A histidine in a surface loop, within reach of several binder residues at once, is the landmark of this site on 6-carboxy-5,6,7,8-tetrahydropterin synthase from Bacteroidota. The binder is an 85-residue helical miniprotein. Every structure and binding outcome here is a computed prediction, not an assay result.

Target: MLISKTFKWDAAHRLPKHQAKCRHLHGHTYTMTVEFEGNINDEGMVIDFGEIRKILTPYIDQLDHTTIICKDDTELLEIFQQKAWRHFLLPYDSTAENLCRYFSTLLIQNHQHFLRENGITAIGIKIYETETSCAYLHTQVEV

Starting binder: GESPREEFARRFYSPEQRERFRRFQRRLAEKYPDLSPEELASRFFGWFNGIVAAFLLGEDEETLRRNARGFYERFYERYLKRELQ

Structure prediction before any mutation:
């Protein structure tokens, strides 16, 4: 059985190594659907949707209304550090693909006990930067 | 003098848009009386600071106007649309 929950956040970013318009700072409304594969439990659920919200909301809140900055974009980072402006630091460019990897890694590394307790065998991360453009990462949960 | 955020807003937003930002900020202060203005700005306008940083880095005016418009459209859709009905 597969269940999912959708989250949204607004953030600005740039891809400084990109030769087109993405090298300039710009914003997105991101839509992320998180998928969990597992068996239905004795309560008739895979996972309580409220528990999914509790786990993911803190991570969404770190991104929401922020500027996402790659650590190698030192020009932008220095301004934010000098002014003590809130930002979200990533060790890599904030492409949709890399954001999928970011969230998949969070769930696997930080919430492995939750996944195992609920019999989760796989997770999916789907991120839309626009209504029509998305990245999707499916990850098996190791036992 | 004028802060970088104030200078950007004066150049790239109309008086009406700036008043809508100020009204929203007052509503936030009423809703969250225990948070400082800086904490509220961090929570609700943190991505705007990215556009201001690009302005400080000398980004071209056409790109800045596009991004200012984009930020206002998302701000309007998220926070103002229901209030203006």
């Amino acid at each position: 059985m597969l269940i999912s929950k959708t989250f949204k956040w607004d953030a600005a970013h740039r891809l400084p190594k990109h030769q087109a318009k993405c090298r300039h700072l710009h914003g997105h409304t991101y839509t992320m659907t998180v998928e969990f594969e597992g068996n239905i439990n004795d309560e008739g659920m895979v996972i309580d949707f409220g528990e999914i919200r509790k786990i993911l909301t803190p991570y969404i809140d770190q991104l929401d209304h922020t500027t996402i900055i790659c650590k190698d974009d030192t020009e932008l980072l220095e301004i934010f550090q000098q002014k003590a402006w809130r930002h979200f630091l990533l060790p890599y460019d904030s492409t949709a693909e890399n954001l999928c990897r970011y969230f998949s890694t969070l769930l696997i590394q930080n919430h492995q006990h939750f996944l195992r307790e609920n019999g989760i065998t796989a997770i999916g991360i789907k991120i839309y930067e626009t209504e029509t453009s998305c990245a999707y990462l499916h990850t098996q949960v190791e036992v | 003098g004028e802060s970088p955020r104030e200078e950007f807003a004066r150049r790239f937003y109309s008086p009406e848009q700036r008043e809508r930002f100020r009204r929203f900020q007052r509503r936030l202060a009423e809703k969250y009386p225990d948070l400082s203005p800086e904490e509220l700005a961090s929570r609700f306008f943190g991505w705007f600071n990215g556009i201001v940083a690009a302005f400080l880095l000398g980004e071209d005016e056409e790109t800045l106007r596009r991004n200012a418009r984009g930020f206002y459209e998302r701000f309007y859709e998220r926070y103002l649309k229901r209030e203006l009905q």

The landmark is target His65. Target residues are always marked as such; all others are the binder's. Each round alters the template, meaning the best design so far.

Should I prioritize Gly50→Phe with Val52→Trp? In helix 4, the Gly50 backbone hydrogen-bonds to target Thr67, and Val52 rests against target Trp85. No, predicted binding falls sharply. The variant cannot be placed reliably, perhaps because one or both rings crowd a close fit.

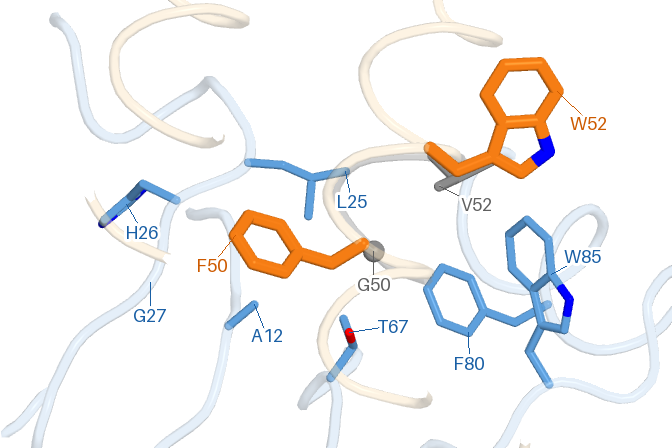
Gly50→Phe and Val52→Trp near target Thr67 and Trp85, with old side chains gray, new ones orange and target residues blue. Only one of the repeated predictions is pictured each time, with dashes for its possible hydrogen bonds; the discussion ignores those that don't recur across predictions.

What does Arg74→Tyr do to binding? This helix 5 arginine only grazes target Asp10 and Thr29. The swap weakens predicted binding. Tyrosine meets target Asp10 and hydrogen-bonds to target His65, but Trp47 and Tyr79 lose contacts with that histidine, suggesting that the ring disturbs its neighbors.

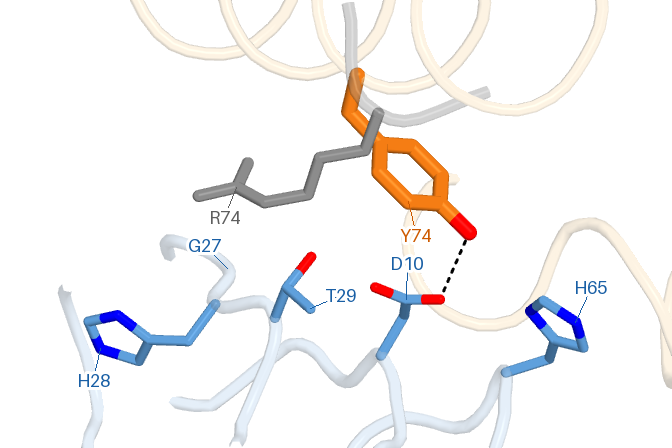
Arg74→Tyr near target Asp10, Thr29 and His65.

What happens if we go with Gly46→Gln and Arg74→Thr? The Gly46 backbone, in helix 4, hydrogen-bonds to target His65 and Thr67, while Arg74 brushes target Asp10 and Thr29. Modelled binding gets much weaker. No dependable complex emerges; glutamine may obstruct the backbone's approach, though either swap could contribute.

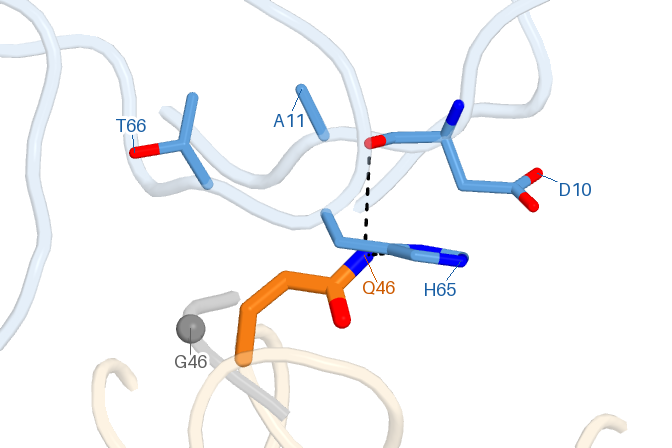
Gly46→Gln near target His65 and Thr66.

Should I prioritize Asn49→Met with Gly70→Arg? Asn49, in helix 4, lies against target Phe80 and Trp85; Gly70, in helix 5, has no lasting target contact. Yes, predicted binding rises, and this becomes the template. Met49 touches target Trp85, which gains a hydrogen bond from Glu38, while Arg70 finds no steady partner. Methionine may suit the aromatic surface, and arginine may steady the helix better than glycine, but their effects cannot be separated.

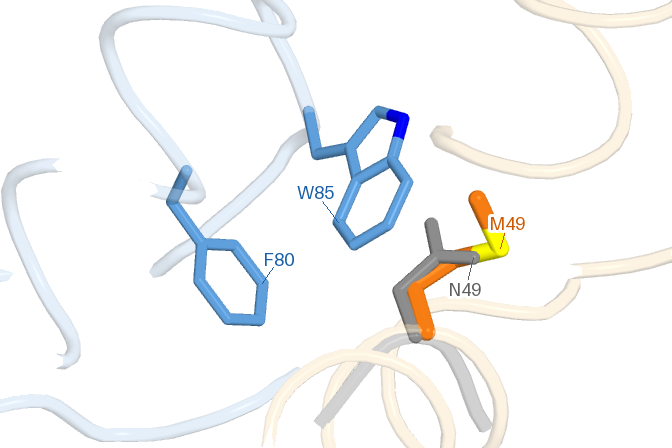
Asn49→Met beside target Phe80 and Trp85.

What does Met49→Tyr do, given that methionine leans on target Trp85? It greatly weakens computed binding. Tyrosine reaches both target Phe80 and Trp85, but the Glu38 hydrogen bond goes, as do contacts from Ala53 to target Ile79 and Leu57 to target Leu76. The rigid ring probably props the helix away.

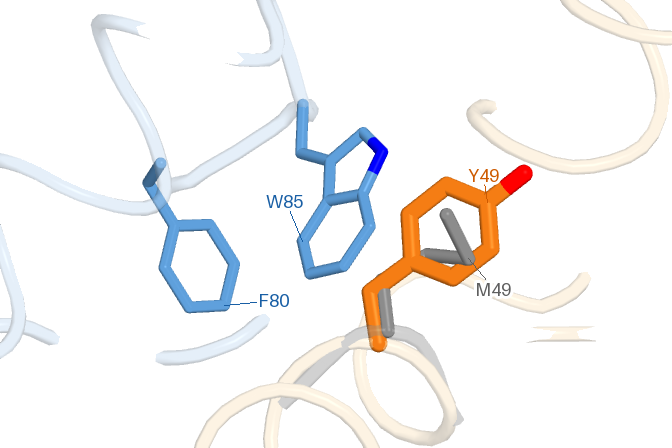
Met49→Tyr beside target Phe80 and Trp85.

What happens with Phe44→Ala and Leu56→Lys? Phe44, in helix 3, skims target His65, and Leu56, in helix 4, sits against target Ile79. Predicted binding gets far weaker. The binder finds no convincing position. Losing the ring could loosen its fold, and lysine puts a charge against a greasy surface.

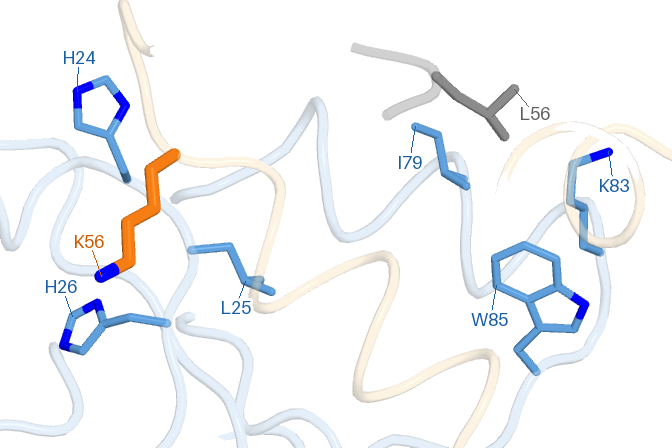
Leu56→Lys near target Ile79 and Lys83, laid onto the earlier design's pose.

Should I prioritize Glu59→Lys with Arg78→Glu? Loop residue Glu59 hydrogen-bonds to target His24; Arg78, in helix 5, forms salt bridges with target Asp10 and Asp64 and hydrogen-bonds to target His65. No, expected binding falls steeply. The complex becomes uncertain. Repulsion between Glu78 and the aspartates is plausible, though both swaps reverse a charge.

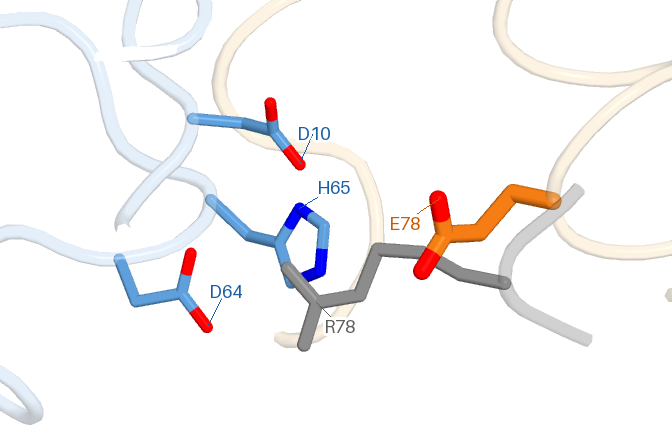
Arg78→Glu near target Asp10, Asp64 and His65.

What do Gly46→Leu and Leu57→Glu do? Gly46 bonds to target His65 and Thr67, while Leu57, in helix 4, nestles against target Glu75, Leu76 and Ile79. They severely weaken modelled binding. No reliable arrangement appears. Leucine may be too bulky, and glutamate brings negative charge to a largely nonpolar patch beside another acid.

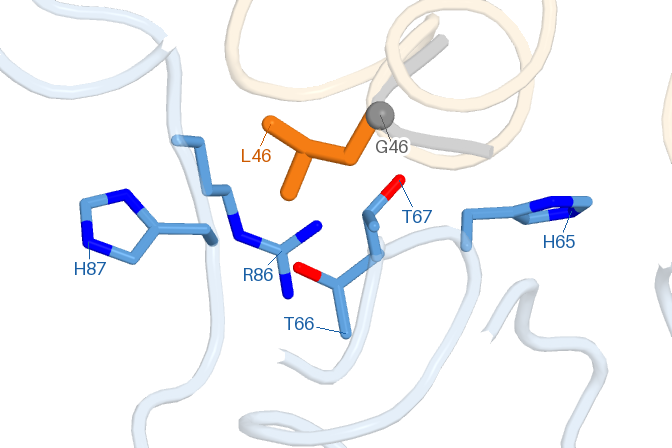
Gly46→Leu near target His65, Thr66 and Thr67, laid onto the earlier design's pose.

What happens if we choose Glu59→Tyr and Arg70→Leu? Glu59 hydrogen-bonds to target His24, and Arg70 has no steady partner. Predicted binding gets much weaker. Tyr59 lies against target His24 and Leu25 and hydrogen-bonds to target Arg14 and the Leu25 backbone. Leu70 stays unengaged, and Leu57 loses target Leu76. These contacts do not readily explain so large a drop.

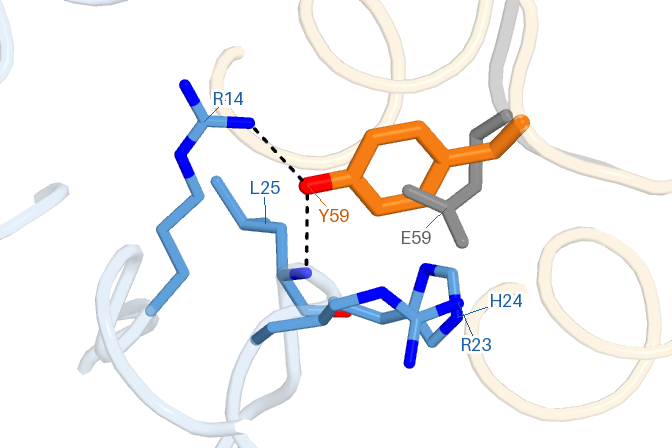
Glu59→Tyr near target Arg14, His24 and Leu25.

Should I prioritize Arg74→Gln? In the current template, Arg74 forms a salt bridge with target Asp10 and hydrogen-bonds to target Thr29. No, computed binding falls. Glutamine only brushes the aspartate, presumably lacking the necessary reach and charge.

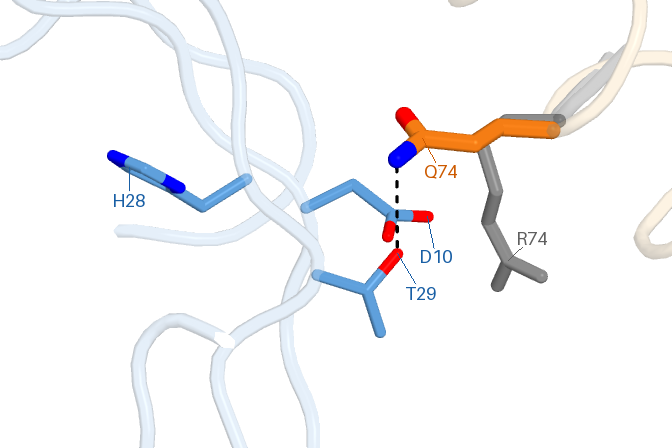
Arg74→Gln near target Asp10 and Thr29.

What does Gly46→Ala do, where the backbone bonds to target His65 and Thr67? It weakens predicted binding greatly. Both bonds survive and alanine meets target Thr66 and Arg86, but Leu56 loses target Ile79 and Arg74 loses target Thr29. Even a methyl group seems enough to shift the binder.

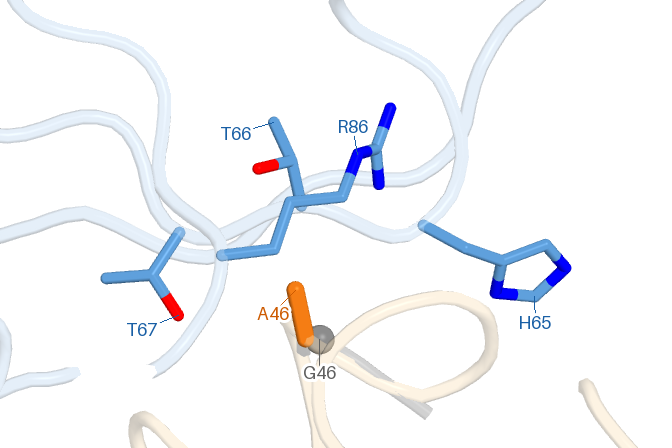
Gly46→Ala among target His65, Thr66, Thr67 and Arg86.

What happens with Thr63→Ser, where the helix 5 threonine rests on target His24? Modelled binding improves, giving a new template. Serine keeps that contact and adds a hydrogen bond, while Glu59 moves its bond from target His24 to the backbone of target Leu25. Shedding the methyl probably lets the hydroxyl turn toward the histidine.

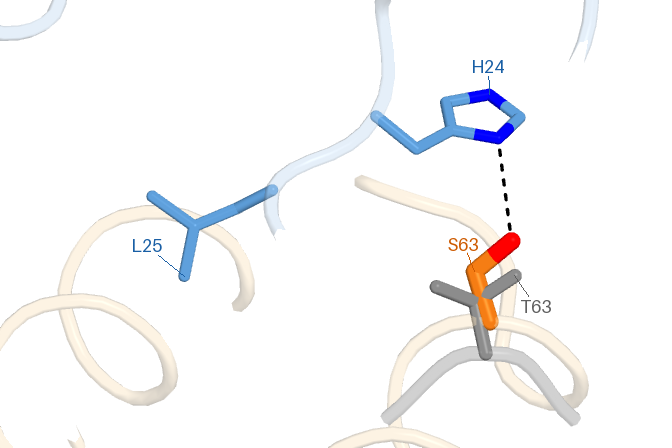
Thr63→Ser beside target His24 and Leu25.

Should I prioritize Leu57→Arg with Asn67→Arg? Leu57 covers target Glu75, Leu76 and Ile79, and Asn67, in helix 5, hydrogen-bonds to the backbone of target Leu25. No, predicted binding plunges. The variant has no trustworthy placement; long, charged side chains may fit poorly at either position.

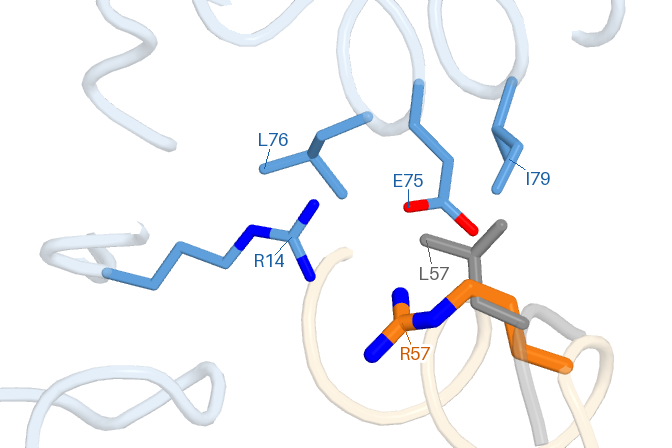
Leu57→Arg near target Arg14, Glu75, Leu76 and Ile79.

What do Met49→Pro and Gly50→Ala do? Met49 touches target Trp85, and Gly50 hydrogen-bonds to target Thr67. They weaken expected binding substantially. Proline meets target Phe80 and Trp85, and alanine touches target Thr67 without the bond. Glu38, Ser42 and Gly46 also lose hydrogen bonds. Proline may distort the helix, or alanine may wedge it outward.

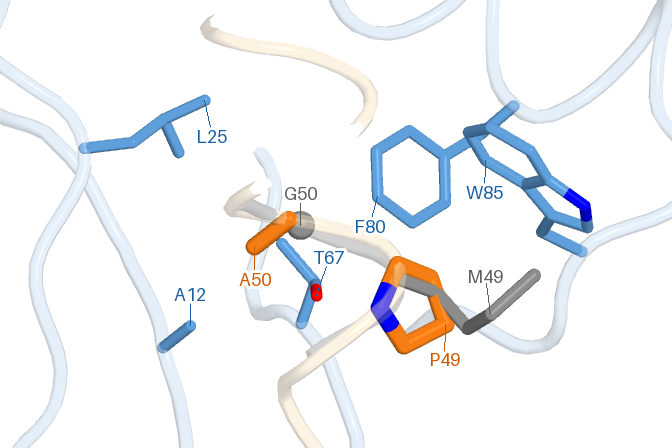
Met49→Pro and Gly50→Ala near target Thr67, Phe80 and Trp85.

What happens with Phe55→Trp in helix 4 and Glu73→Asp in helix 5, where neither original residue steadily touches the target? Predicted binding improves, and both swaps enter the template. Neither new residue engages the target either, so contacts leave the gain unexplained; an effect on the binder's own fold is possible.

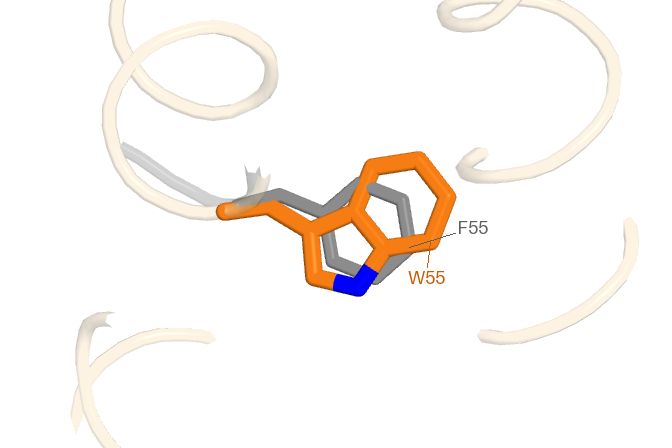
Phe55→Trp, with no target residue close enough to draw.

Should I prioritize Arg43→Glu with Leu57→Asn? Arg43, in helix 3, makes a backbone hydrogen bond to target Arg86, and Leu57 contacts target Glu75, Leu76 and Ile79. No, computed binding falls a long way. Glu43 merely grazes target His65, Asn57 only skims target Arg14, Glu75 and Ile79, and Ser42 loses target Trp85. Lost hydrophobic contact is a likely contributor.

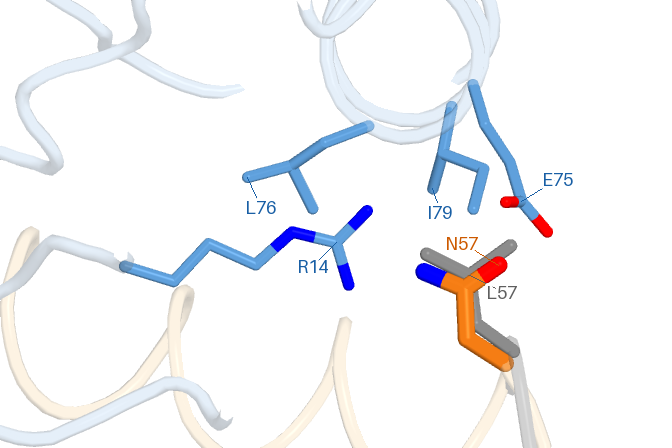
Leu57→Asn near target Arg14, Glu75, Leu76 and Ile79.

What do Val52→Phe and Arg74→Glu do? Val52 touches target Trp85, while Arg74 holds target Asp10 and Thr29. They greatly weaken predicted binding. Phenylalanine keeps the tryptophan contact, but Glu74 has no steady partner and Arg78 loses its bridge to target Asp64, despite new bonds from Glu59 and Arg70 elsewhere. Charge repulsion probably contributes, and the larger ring may too.

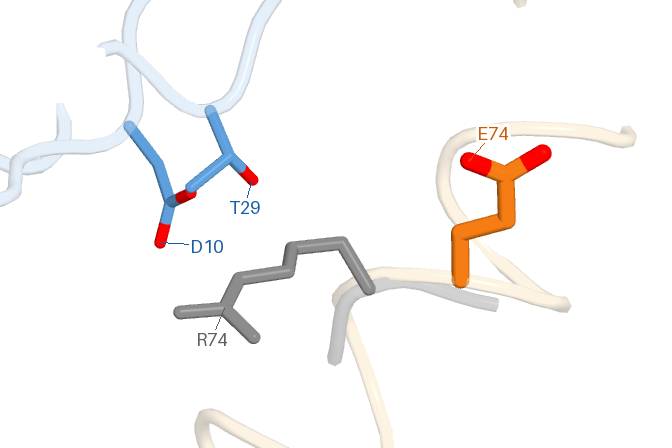
Arg74→Glu near target Asp10 and Thr29.

What happens with Gly46→Ala and Asn67→Tyr? Gly46 bonds to target His65 and Thr67; Asn67 bonds to the backbone of target Leu25 and touches target His26. Modelled binding gets far weaker. No credible complex forms. Alanine was costly alone earlier, so tyrosine's share is unclear.

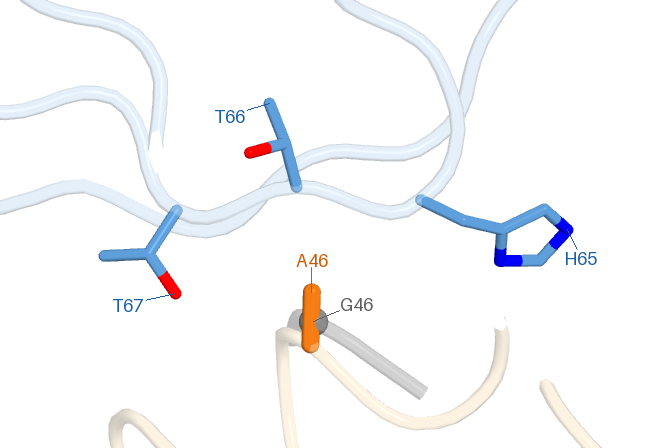
Gly46→Ala near target His65, Thr66 and Thr67.

Should I prioritize Gly46→Ala alone on this template, where glycine still bonds to target His65 and Thr67? No, predicted binding falls sharply. Alanine keeps those bonds and touches target Thr66 and Arg86, and Trp47 and Glu59 gain contacts. However, Phe44 and Gly50 lose backbone hydrogen bonds and Leu56 leaves target Ile79, again suggesting too little room.

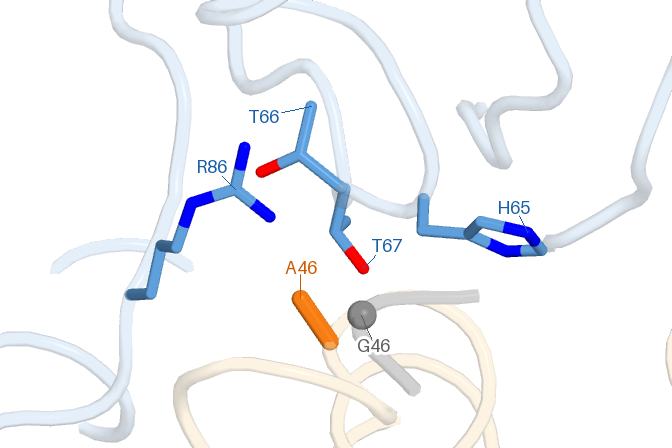
Gly46→Ala among target His65, Thr66, Thr67 and Arg86.

The best design carries Asn49→Met, Phe55→Trp, Thr63→Ser, Gly70→Arg and Glu73→Asp. It is predicted to bind far better than the start, with a confidently modelled interface.

Final binder: GESPREEFARRFYSPEQRERFRRFQRRLAEKYPDLSPEELASRFFGWFMGIVAAWLLGEDEESLRRNARRFYDRFYERYLKRELQ

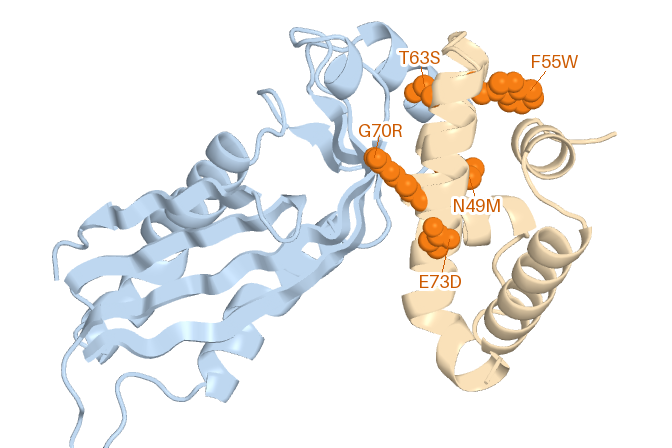
The whole final complex, with the target pale blue, the binder pale orange and side chains that differ from the start as orange spheres.

The predictions favor a helix that lies close against target His65 and Thr67, with glycine at binder position 46 and probably at 50, where swaps were only tested in pairs. Beside it, they favor moderate-sized nonpolar side chains: Met49 and Val52 against target Trp85, and Ala53, Leu56 and Leu57 around target Ile79. Target Asp10 and Asp64 appear to want long, positive partners, supplied by Arg74 and Arg78. The target loop at His24 and Leu25 suits compact hydrogen-bonding residues such as Ser63 and Asn67.

They disfavor any side chain at position 46, tyrosine at 49 and loss of the arginine at 74. Paired swaps also caution against polar or charged residues at 56 and 57 and acids facing the target's aspartates. A new contact is only promising if the neighboring ones survive it.